Interviewer: How does an antibody grip a surface where greasy side chains lie among both acidic and basic ones? That is the problem posed by our target, a bacterial four helix bundle protein.

The target sequence is: MAAITRFEDILAWQKGRELTQLIYRCSRQDDFARDFALKDQIRRASISITSNIAEGFERDGNKEFVQFLSHAKASCGEVRSQLYVAYDERYLDEPEFEDLQNKCREISRLINGFINYLNKSDFRGRKYIRELREPYMVDSQIC

The starting antibody Fv is: VH: QVQLVQSGAEVKKPGASVKVSCKAFGYTSTSSFIHWVRQAPGQGLEWVGWISLDSGFKNYAQKFQGRVTMTRDTSISTAYMELSRLRSDDTAVYYCARPDIVIIAFLIWGQGTMVTVSS VL: DIQMTQSPSSVSASVGDRVTIACRASESFLIIINWYQQRPGKAPQLLIYADDKLQSGVPSRFSGSGSGTDFTLTINSLQPEDFATYYCQQVFITPVTFGGGTKLEIK

Structure prediction before any mutation:
Amino acid sequence: MAAITRFEDILAWQKGRELTQLIYRCSRQDDFARDFALKDQIRRASISITSNIAEGFERDGNKEFVQFLSHAKASCGEVRSQLYVAYDERYLDEPEFEDLQNKCREISRLINGFINYLNKSDFRGRKYIRELREPYMVDSQIC
Amino acid sequence: QVQLVQSGAEVKKPGASVKVSCKAFGYTSTSSFIHWVRQAPGQGLEWVGWISLDSGFKNYAQKFQGRVTMTRDTSISTAYMELSRLRSDDTAVYYCARPDIVIIAFLIWGQGTMVTVSS
Amino acid sequence: DIQMTQSPSSVSASVGDRVTIACRASESFLIIINWYQQRPGKAPQLLIYADDKLQSGVPSRFSGSGSGTDFTLTINSLQPEDFATYYCQQVFITPVTFGGGTKLEIK
Repeated sequence: MAAITRFEDILAWQKGRELTQLIYRCSRQDDFARDFALKDQIRRASISITSNIAEGFERDGNKEFVQFLSHAKASCGEVRSQLYVAYDERYLDEPEFEDLQNKCREISRLINGFINYLNKSDFRGRKYIRELREPYMVDSQIC
Repeated sequence: QVQLVQSGAEVKKPGASVKVSCKAFGYTSTSSFIHWVRQAPGQGLEWVGWISLDSGFKNYAQKFQGRVTMTRDTSISTAYMELSRLRSDDTAVYYCARPDIVIIAFLIWGQGTMVTVSS
Repeated sequence: DIQMTQSPSSVSASVGDRVTIACRASESFLIIINWYQQRPGKAPQLLIYADDKLQSGVPSRFSGSGSGTDFTLTINSLQPEDFATYYCQQVFITPVTFGGGTKLEIK
């Protein structure tokens, strides 16, 4: 008896979709469109945000979901870094650059909220389960 | 420093439409998104949807899909919410609210716009 | 949709009392809770974000806690200005949903 929730209902996914459309729009313009290397990289990174959120949602375990959310957060940081290059090359003016930067920051915090929530549910009621060990678990232990 | 100022109260008949405005003032570390929330007299808070001031992207609660239209005018930093085919149970105070970029909570709220639908 | 159930719907208390307000989410997945205070005739004001973080300027007598689907707002040593309605909210899953509210009244 689960509530019907879809990845399309996730706010971070919705805002990631918006960012991706804006990235495609600005990278279609003038000199940015002719910078094939940057255009390809930034478009791939923006798509990866929503793709990783959706794939993580479809996975069956908190650990796997956290992994995909971490990749989505990393892709968001990649877009934010690449926007500096677009700004320095003058493909974006200051208002456009700042707006896109703020969208990346908001998406990153929403994804981070999901990660913290998933880790927090492990913290709050499961200290016995967490106090385990292990060389093979070290990389999968979180914060 | 950051402020949201809404249009004044409206009285409408069933079947009419209403358009509420929400103007943003001041420097912002806040998100470009404007959320709309309503509150019927003596009742709780109900989310209507959001619109991005700078892109015009929007998402509506399913309950309002087909009756609500959100728009914005970037030149005056103003968001609008229009609700059509009004019913008496649409009587409510309509708030706009803006999330903070850092904490993702509705930090800045407009003063509210009372919309009364009566025959 | 994620349903947020608050209890009690109202509580009567005296200045100096300790009050606990409960909020339950219909799902445990992806739920992070904000708390708001609303005085009569005013817009809501943020008190607590991310389950347990106090917003700037909010008195330390307010605290949030919770795990899984169950969350609480605690007000220690009530003051006259604390008599208001309180709402919990989840914000990560659309539609954004609020609890039904808890009205805190002077006894």

Designer: It has to cover nonpolar patches while finding partners for the polar groups it takes out of water. Every structure here, and every gain, loss or lack of change, is computed rather than measured. Numbering runs sequentially along each chain. Antibody residues carry VH or VL, and all others belong to the target. Each step modifies the best design so far, the parent sequence.

Interviewer: What happens with T to K at position 94 of VL?

Designer: The variant is predicted to bind far more weakly. VL T94, in CDR-L3, hydrogen bonds to Q14 and the backbone of D9. Lysine yields no reliable model of the complex, so I can only infer that its long, charged side chain cannot replace a compact hydroxyl group.

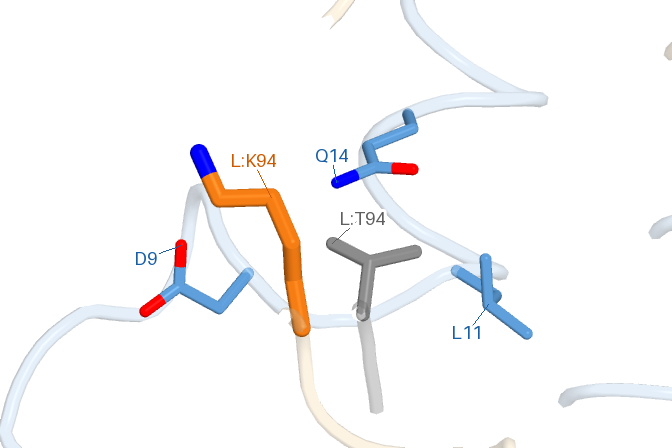
T to K at VL position 94 near D9, L11 and Q14, with the old side chain gray, the new one orange and target residues blue. These views use one predicted model apiece and draw its polar contacts as dashes; some don't hold up in repeat predictions, and the text doesn't count them.

Interviewer: And S to Y at VH position 32, with E to D at VL position 27?

Designer: That pair is predicted to bind more weakly. VH S32 in CDR-H1 hydrogen bonds to K103, whereas tyrosine finds no lasting partner. VL E27 in CDR-L1 bonds to the backbone of A3, while the shorter aspartate only grazes A3 and T5. The antibody also shifts, and either substitution could be responsible.

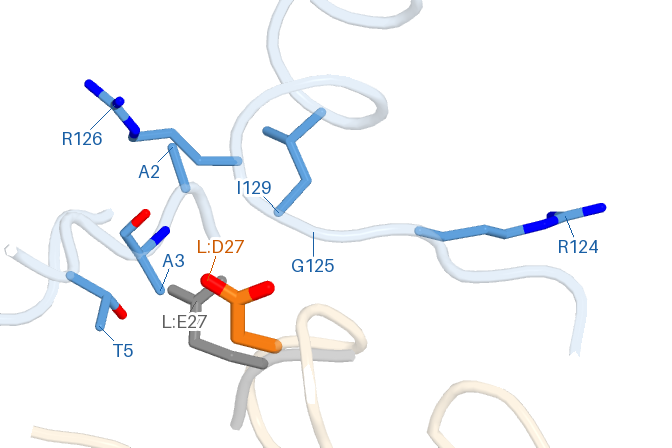
E to D at VL position 27, with A2, A3 and T5.

Interviewer: What about T to Y at VL position 94?

Designer: It is predicted to bind much more weakly, with no dependable placement on the target. Tyrosine has a hydroxyl, but its bulky ring probably holds it too far out to reproduce threonine's bonds to D9 and Q14.

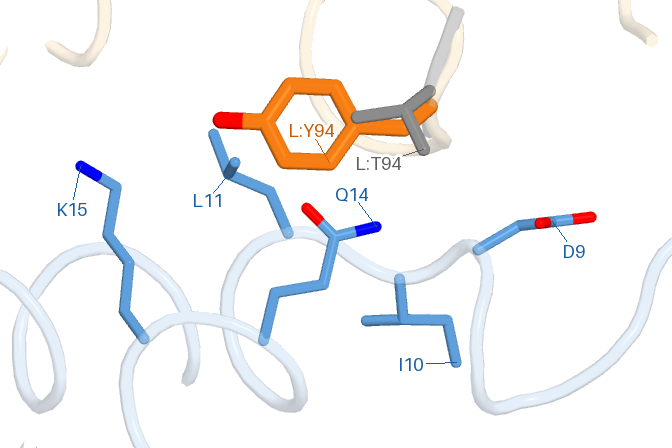
T to Y at VL position 94, overlaid on the parent's pose beside D9, L11 and Q14.

Interviewer: Suppose we combine D to E at VH position 54 with F to Y at VL position 29?

Designer: The combination is predicted to bind more weakly. In CDR-H2, glutamate keeps aspartate's salt bridge to K103 and remains near the like charge of D99. In CDR-L1, VL F29 rests against F57 and F65, while tyrosine instead meets I129 and bonds through its backbone to Y117. Leaving the aromatic cluster may be costly, though this step cannot separate the substitutions.

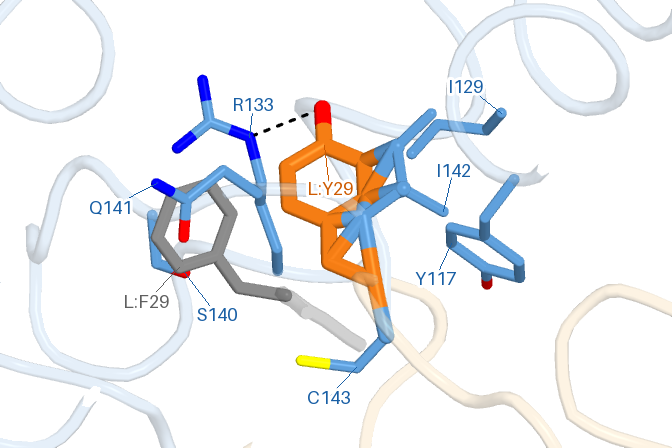
F to Y at VL position 29, with Y117 and I129.

Interviewer: How does V to I at VL position 91 fare?

Designer: Predicted binding is essentially unchanged, so valine stays. Both side chains merely brush L11 from CDR-L3, which presumably leaves the extra carbon little to do.

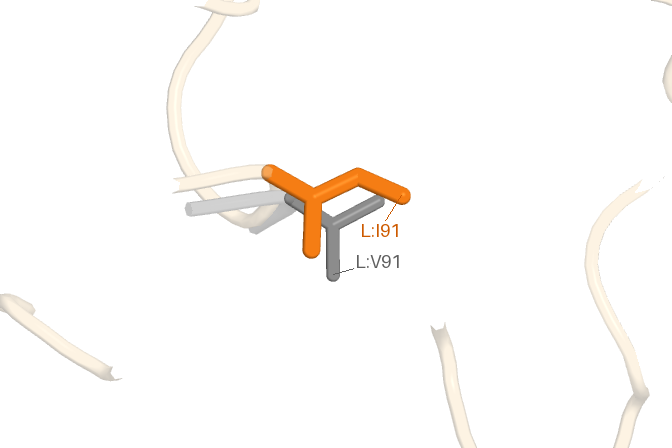
V to I at VL position 91, with no target residue close enough to draw.

Interviewer: And D to I at VH position 54?

Designer: This version is predicted to bind more weakly. Isoleucine lies against D99 and removes the repulsion from D99 and E18, but gives up the salt bridge. That suggests K103 benefits from a polar partner.

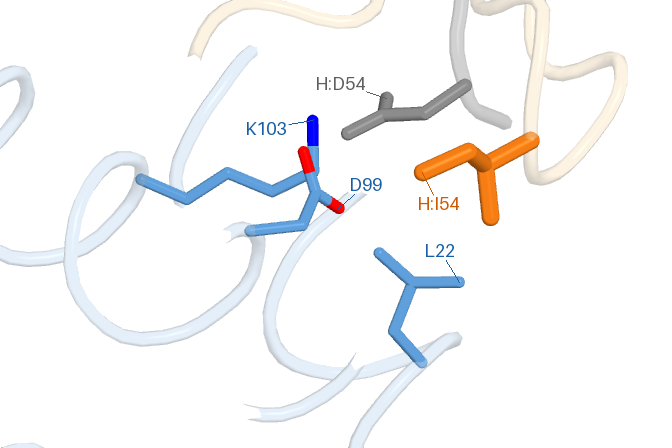
D to I at VH position 54, among L22, D99 and K103.

Interviewer: What of A to E at position 50 and T to K at position 94, both in VL?

Designer: The result is predicted to bind far more weakly, and its arrangement is uncertain. VL A50 in CDR-L2 has no consistent contact to lose. The lysine alone already causes a large drop, so we learn little about the glutamate.

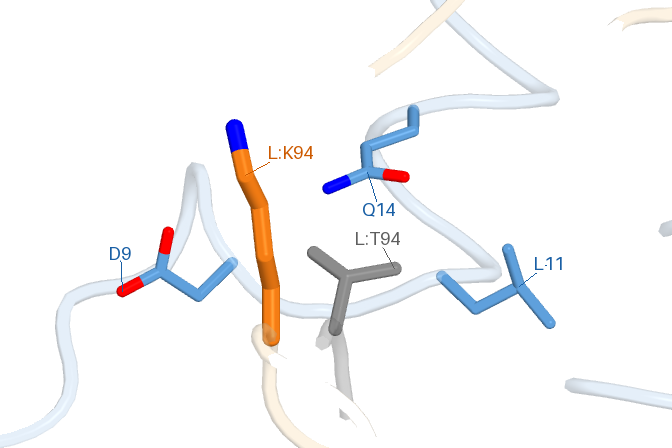
T to K at VL position 94, beside D9, L11 and Q14.

Interviewer: What does F to S at VL position 29 do?

Designer: With serine, the antibody is predicted to bind more weakly. Contact with F57 and F65 gives way to glancing touches on N62, F114 and L118. A small polar side chain seems unable to cover this aromatic patch.

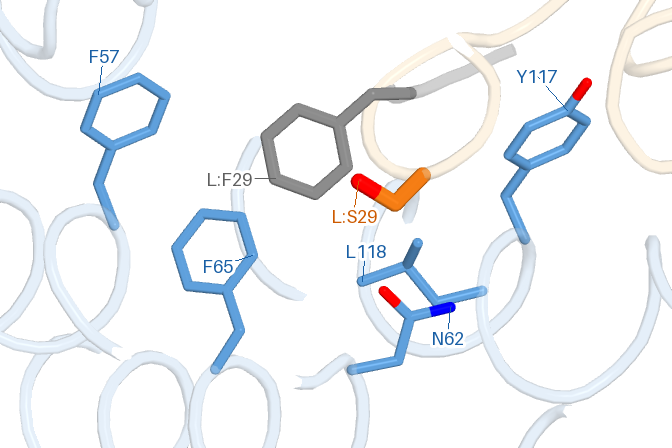
F to S at VL position 29, with F57, N62, F65 and L118.

Interviewer: Take two VH substitutions, S to K at position 52 and I to T at position 104.

Designer: That design is predicted to bind far more weakly. In the parent sequence, VH S52 in CDR-H2 hydrogen bonds to E18, and VH I104 in CDR-H3 leans on L110. Lysine might crowd the first site, and threonine offers less hydrocarbon to the second. Without a trustworthy structure or separate variants, both remain guesses.

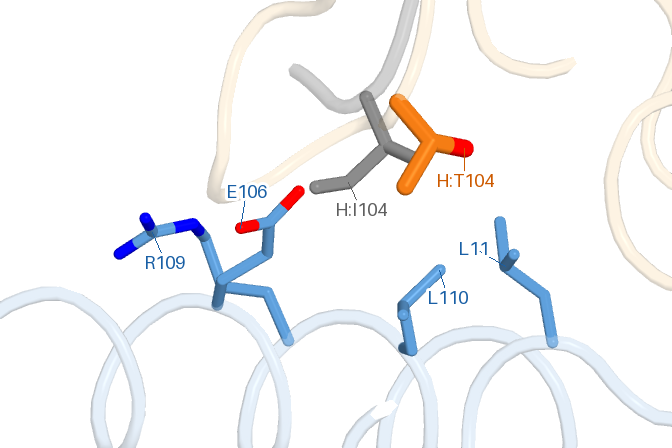
I to T at VH position 104, overlaid on the parent's pose near L11, R109 and L110.

Interviewer: And I to Y at VL position 32?

Designer: It is predicted to bind about as tightly, and isoleucine is retained. This CDR-L1 residue trades contact with Y117 for G113, while VH N59 comes against Q14, apparently an even exchange.

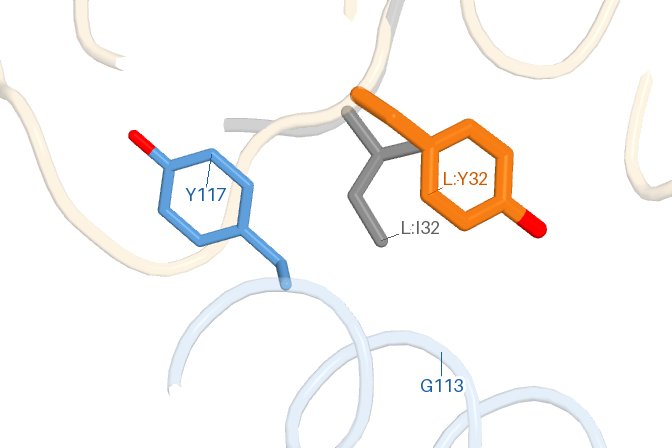
I to Y at VL position 32, with G113 and Y117.

Interviewer: How about F to W at VL position 92?

Designer: The predicted effect is neutral, so the parent sequence stands. Either ring in CDR-L3 meets L110 and F114, with the backbone hydrogen bond to L11 intact. Tryptophan adds G113, and VL L30 reaches L118, but the added contact brings no clear benefit.

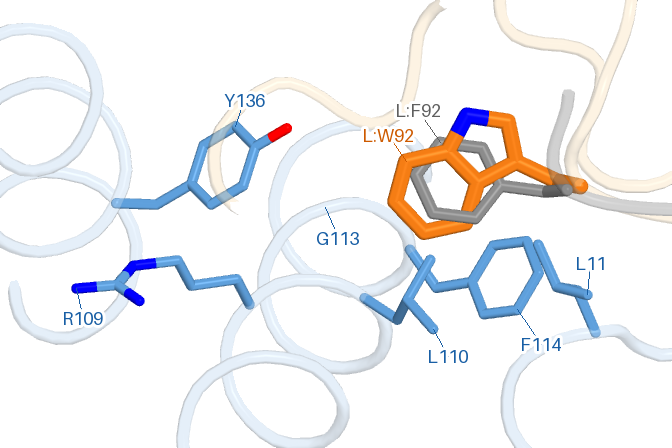
F to W at VL position 92, beside L11, L110, G113 and F114.

Interviewer: What follows from D to Y at VH position 54?

Designer: The antibody is predicted to bind more weakly. It shifts, with the ring against L22 and D99 and the K103 salt bridge gone. As with isoleucine, nonpolar contact seems a poor replacement.

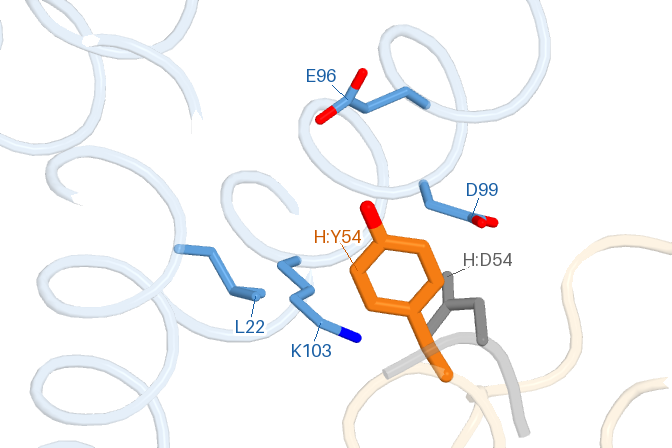
D to Y at VH position 54, with L22, D99 and K103.

Interviewer: And F to M at VL position 92?

Designer: This variant is predicted to bind more tightly and becomes the parent sequence. Methionine keeps the L11 backbone bond and the L110 contact, loses F114 in this model, and VL E27 gains a hydrogen bond to T5. A flexible chain may fit more easily than either ring, though the contacts alone do not explain the gain.

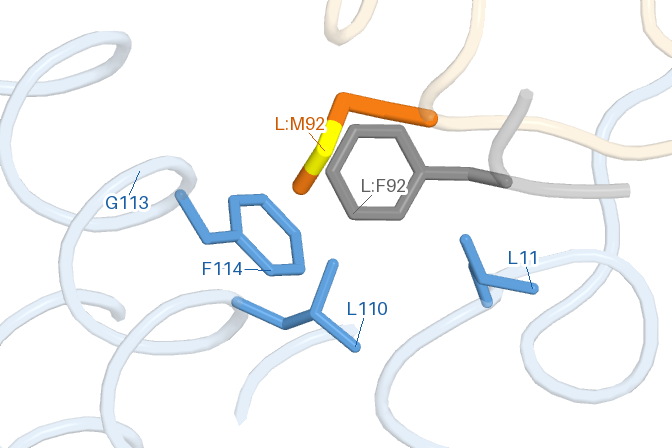
F to M at VL position 92, with L11, L110 and F114.

Interviewer: On that background, what about I to W at VH position 101?

Designer: It is predicted to bind more weakly and is dropped. In the current parent, this CDR-H3 isoleucine touches E106. Tryptophan adds R105, but the antibody moves, gaining VL contacts with I4 and G113 while losing the bond from VL E27 to T5. Accommodating the large ring may cost more than it returns.

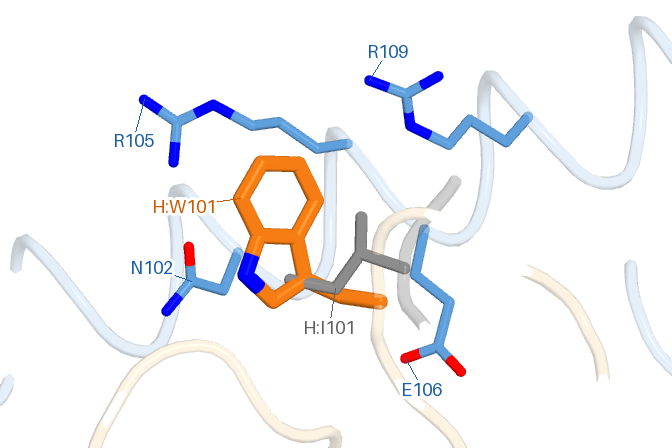
I to W at VH position 101, near R105, E106 and R109.

Interviewer: And I to Y at VH position 101?

Designer: With tyrosine, the design is predicted to bind more tightly, and the substitution carries forward. The ring keeps E106 and extends to L11, K15 and L110. As the antibody resettles, the VH S31 backbone bonds to K15, and VH W50 and VH D54 press against Q14 and K103, respectively. A single ring with a polar tip plausibly suits this mixture of leucines and charges.

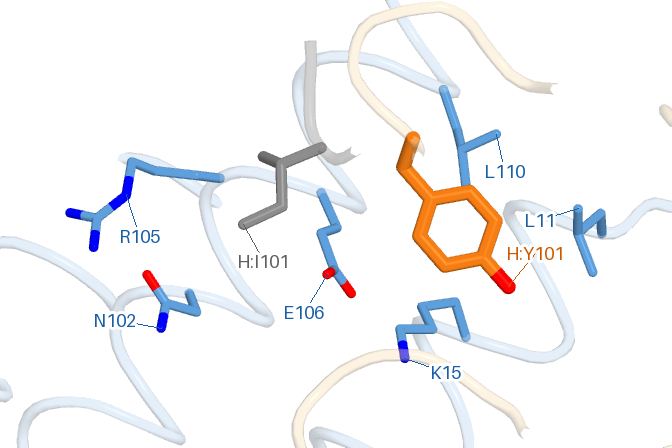
I to Y at VH position 101, among L11, K15, E106 and L110.

Interviewer: What does F to D at VH position 33 give?

Designer: A design predicted to bind more tightly, which becomes the parent sequence. The CDR-H1 phenylalanine lies against L11 and K15, whereas aspartate forms a salt bridge with K15, apparently outweighing repulsion from E18 and E106. The complex adjusts too: VH S32 bonds to K103 and VH W50 meets K15, while VH S31 lets go of both lysines.

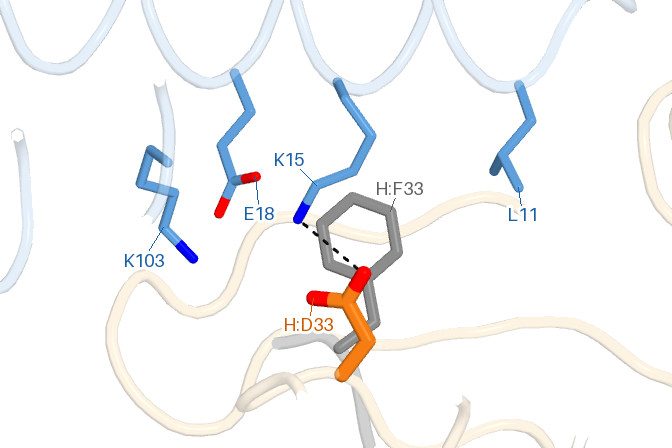
F to D at VH position 33, with L11, K15, E18 and K103.

Interviewer: What about D to S at position 54 with P to L at position 99, both in VH?

Designer: The pair is predicted to bind more tightly, and both are kept. Serine replaces the salt bridge with hydrogen bonds to both K103 and D99, which may satisfy the lysine without repelling the acid. In CDR-H3, leucine just skims L11, where proline has no stable contact. VH F57 gains Q14, while VH S31 and VH S32 lose their bonds to E106 and K103, and VH D33 sits less snugly against K15. Neither substitution can take sole credit.

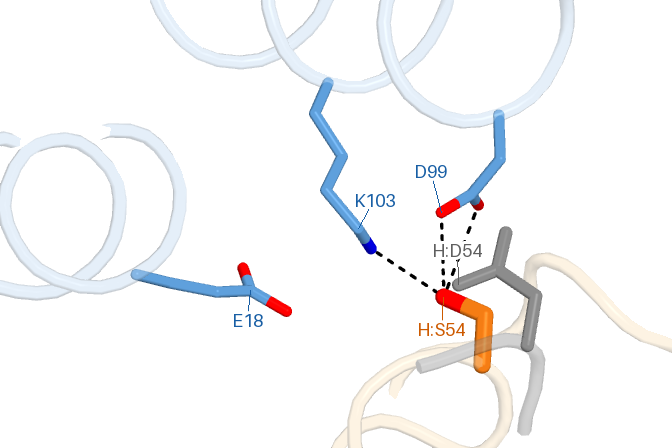
D to S at VH position 54, beside E18, D99 and K103.

Interviewer: Which design ranks highest overall?

Designer: That one, which is predicted to bind far more tightly than the start. It carries VL M92 with VH D33, VH S54, VH L99 and VH Y101.

Its sequence is: VH: QVQLVQSGAEVKKPGASVKVSCKAFGYTSTSSDIHWVRQAPGQGLEWVGWISLSSGFKNYAQKFQGRVTMTRDTSISTAYMELSRLRSDDTAVYYCARLDYVIIAFLIWGQGTMVTVSS VL: DIQMTQSPSSVSASVGDRVTIACRASESFLIIINWYQQRPGKAPQLLIYADDKLQSGVPSRFSGSGSGTDFTLTINSLQPEDFATYYCQQVMITPVTFGGGTKLEIK

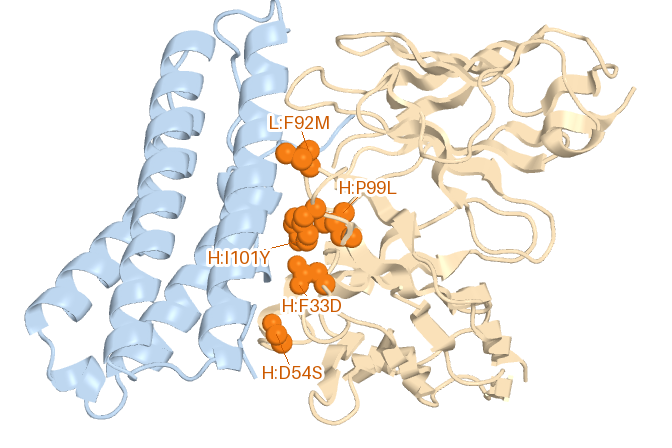
The whole final complex, with the target pale blue, the antibody pale orange and side chains that differ from the start as orange spheres.

Interviewer: So what does this target want from a binder?

Designer: The predictions favor hydrophobic side chains on its nonpolar patches: VL F29 against F57 and F65, and flexible VL M92 with VH I104 against L110. VH Y101 spans the boundary between leucines and charged residues. On the polar surface, they favor compact partners: VH D33 for K15, VH S52 for E18, VL T94 for D9 and Q14, and, at least alongside VH L99, VH S54 between D99 and K103.

They argue against long or bulky replacements for VL T94, serine at VL position 29, greasy side chains at VH position 54, and tryptophan at VH position 101. In these models, matching the local size and polarity counts for more than simply adding contact.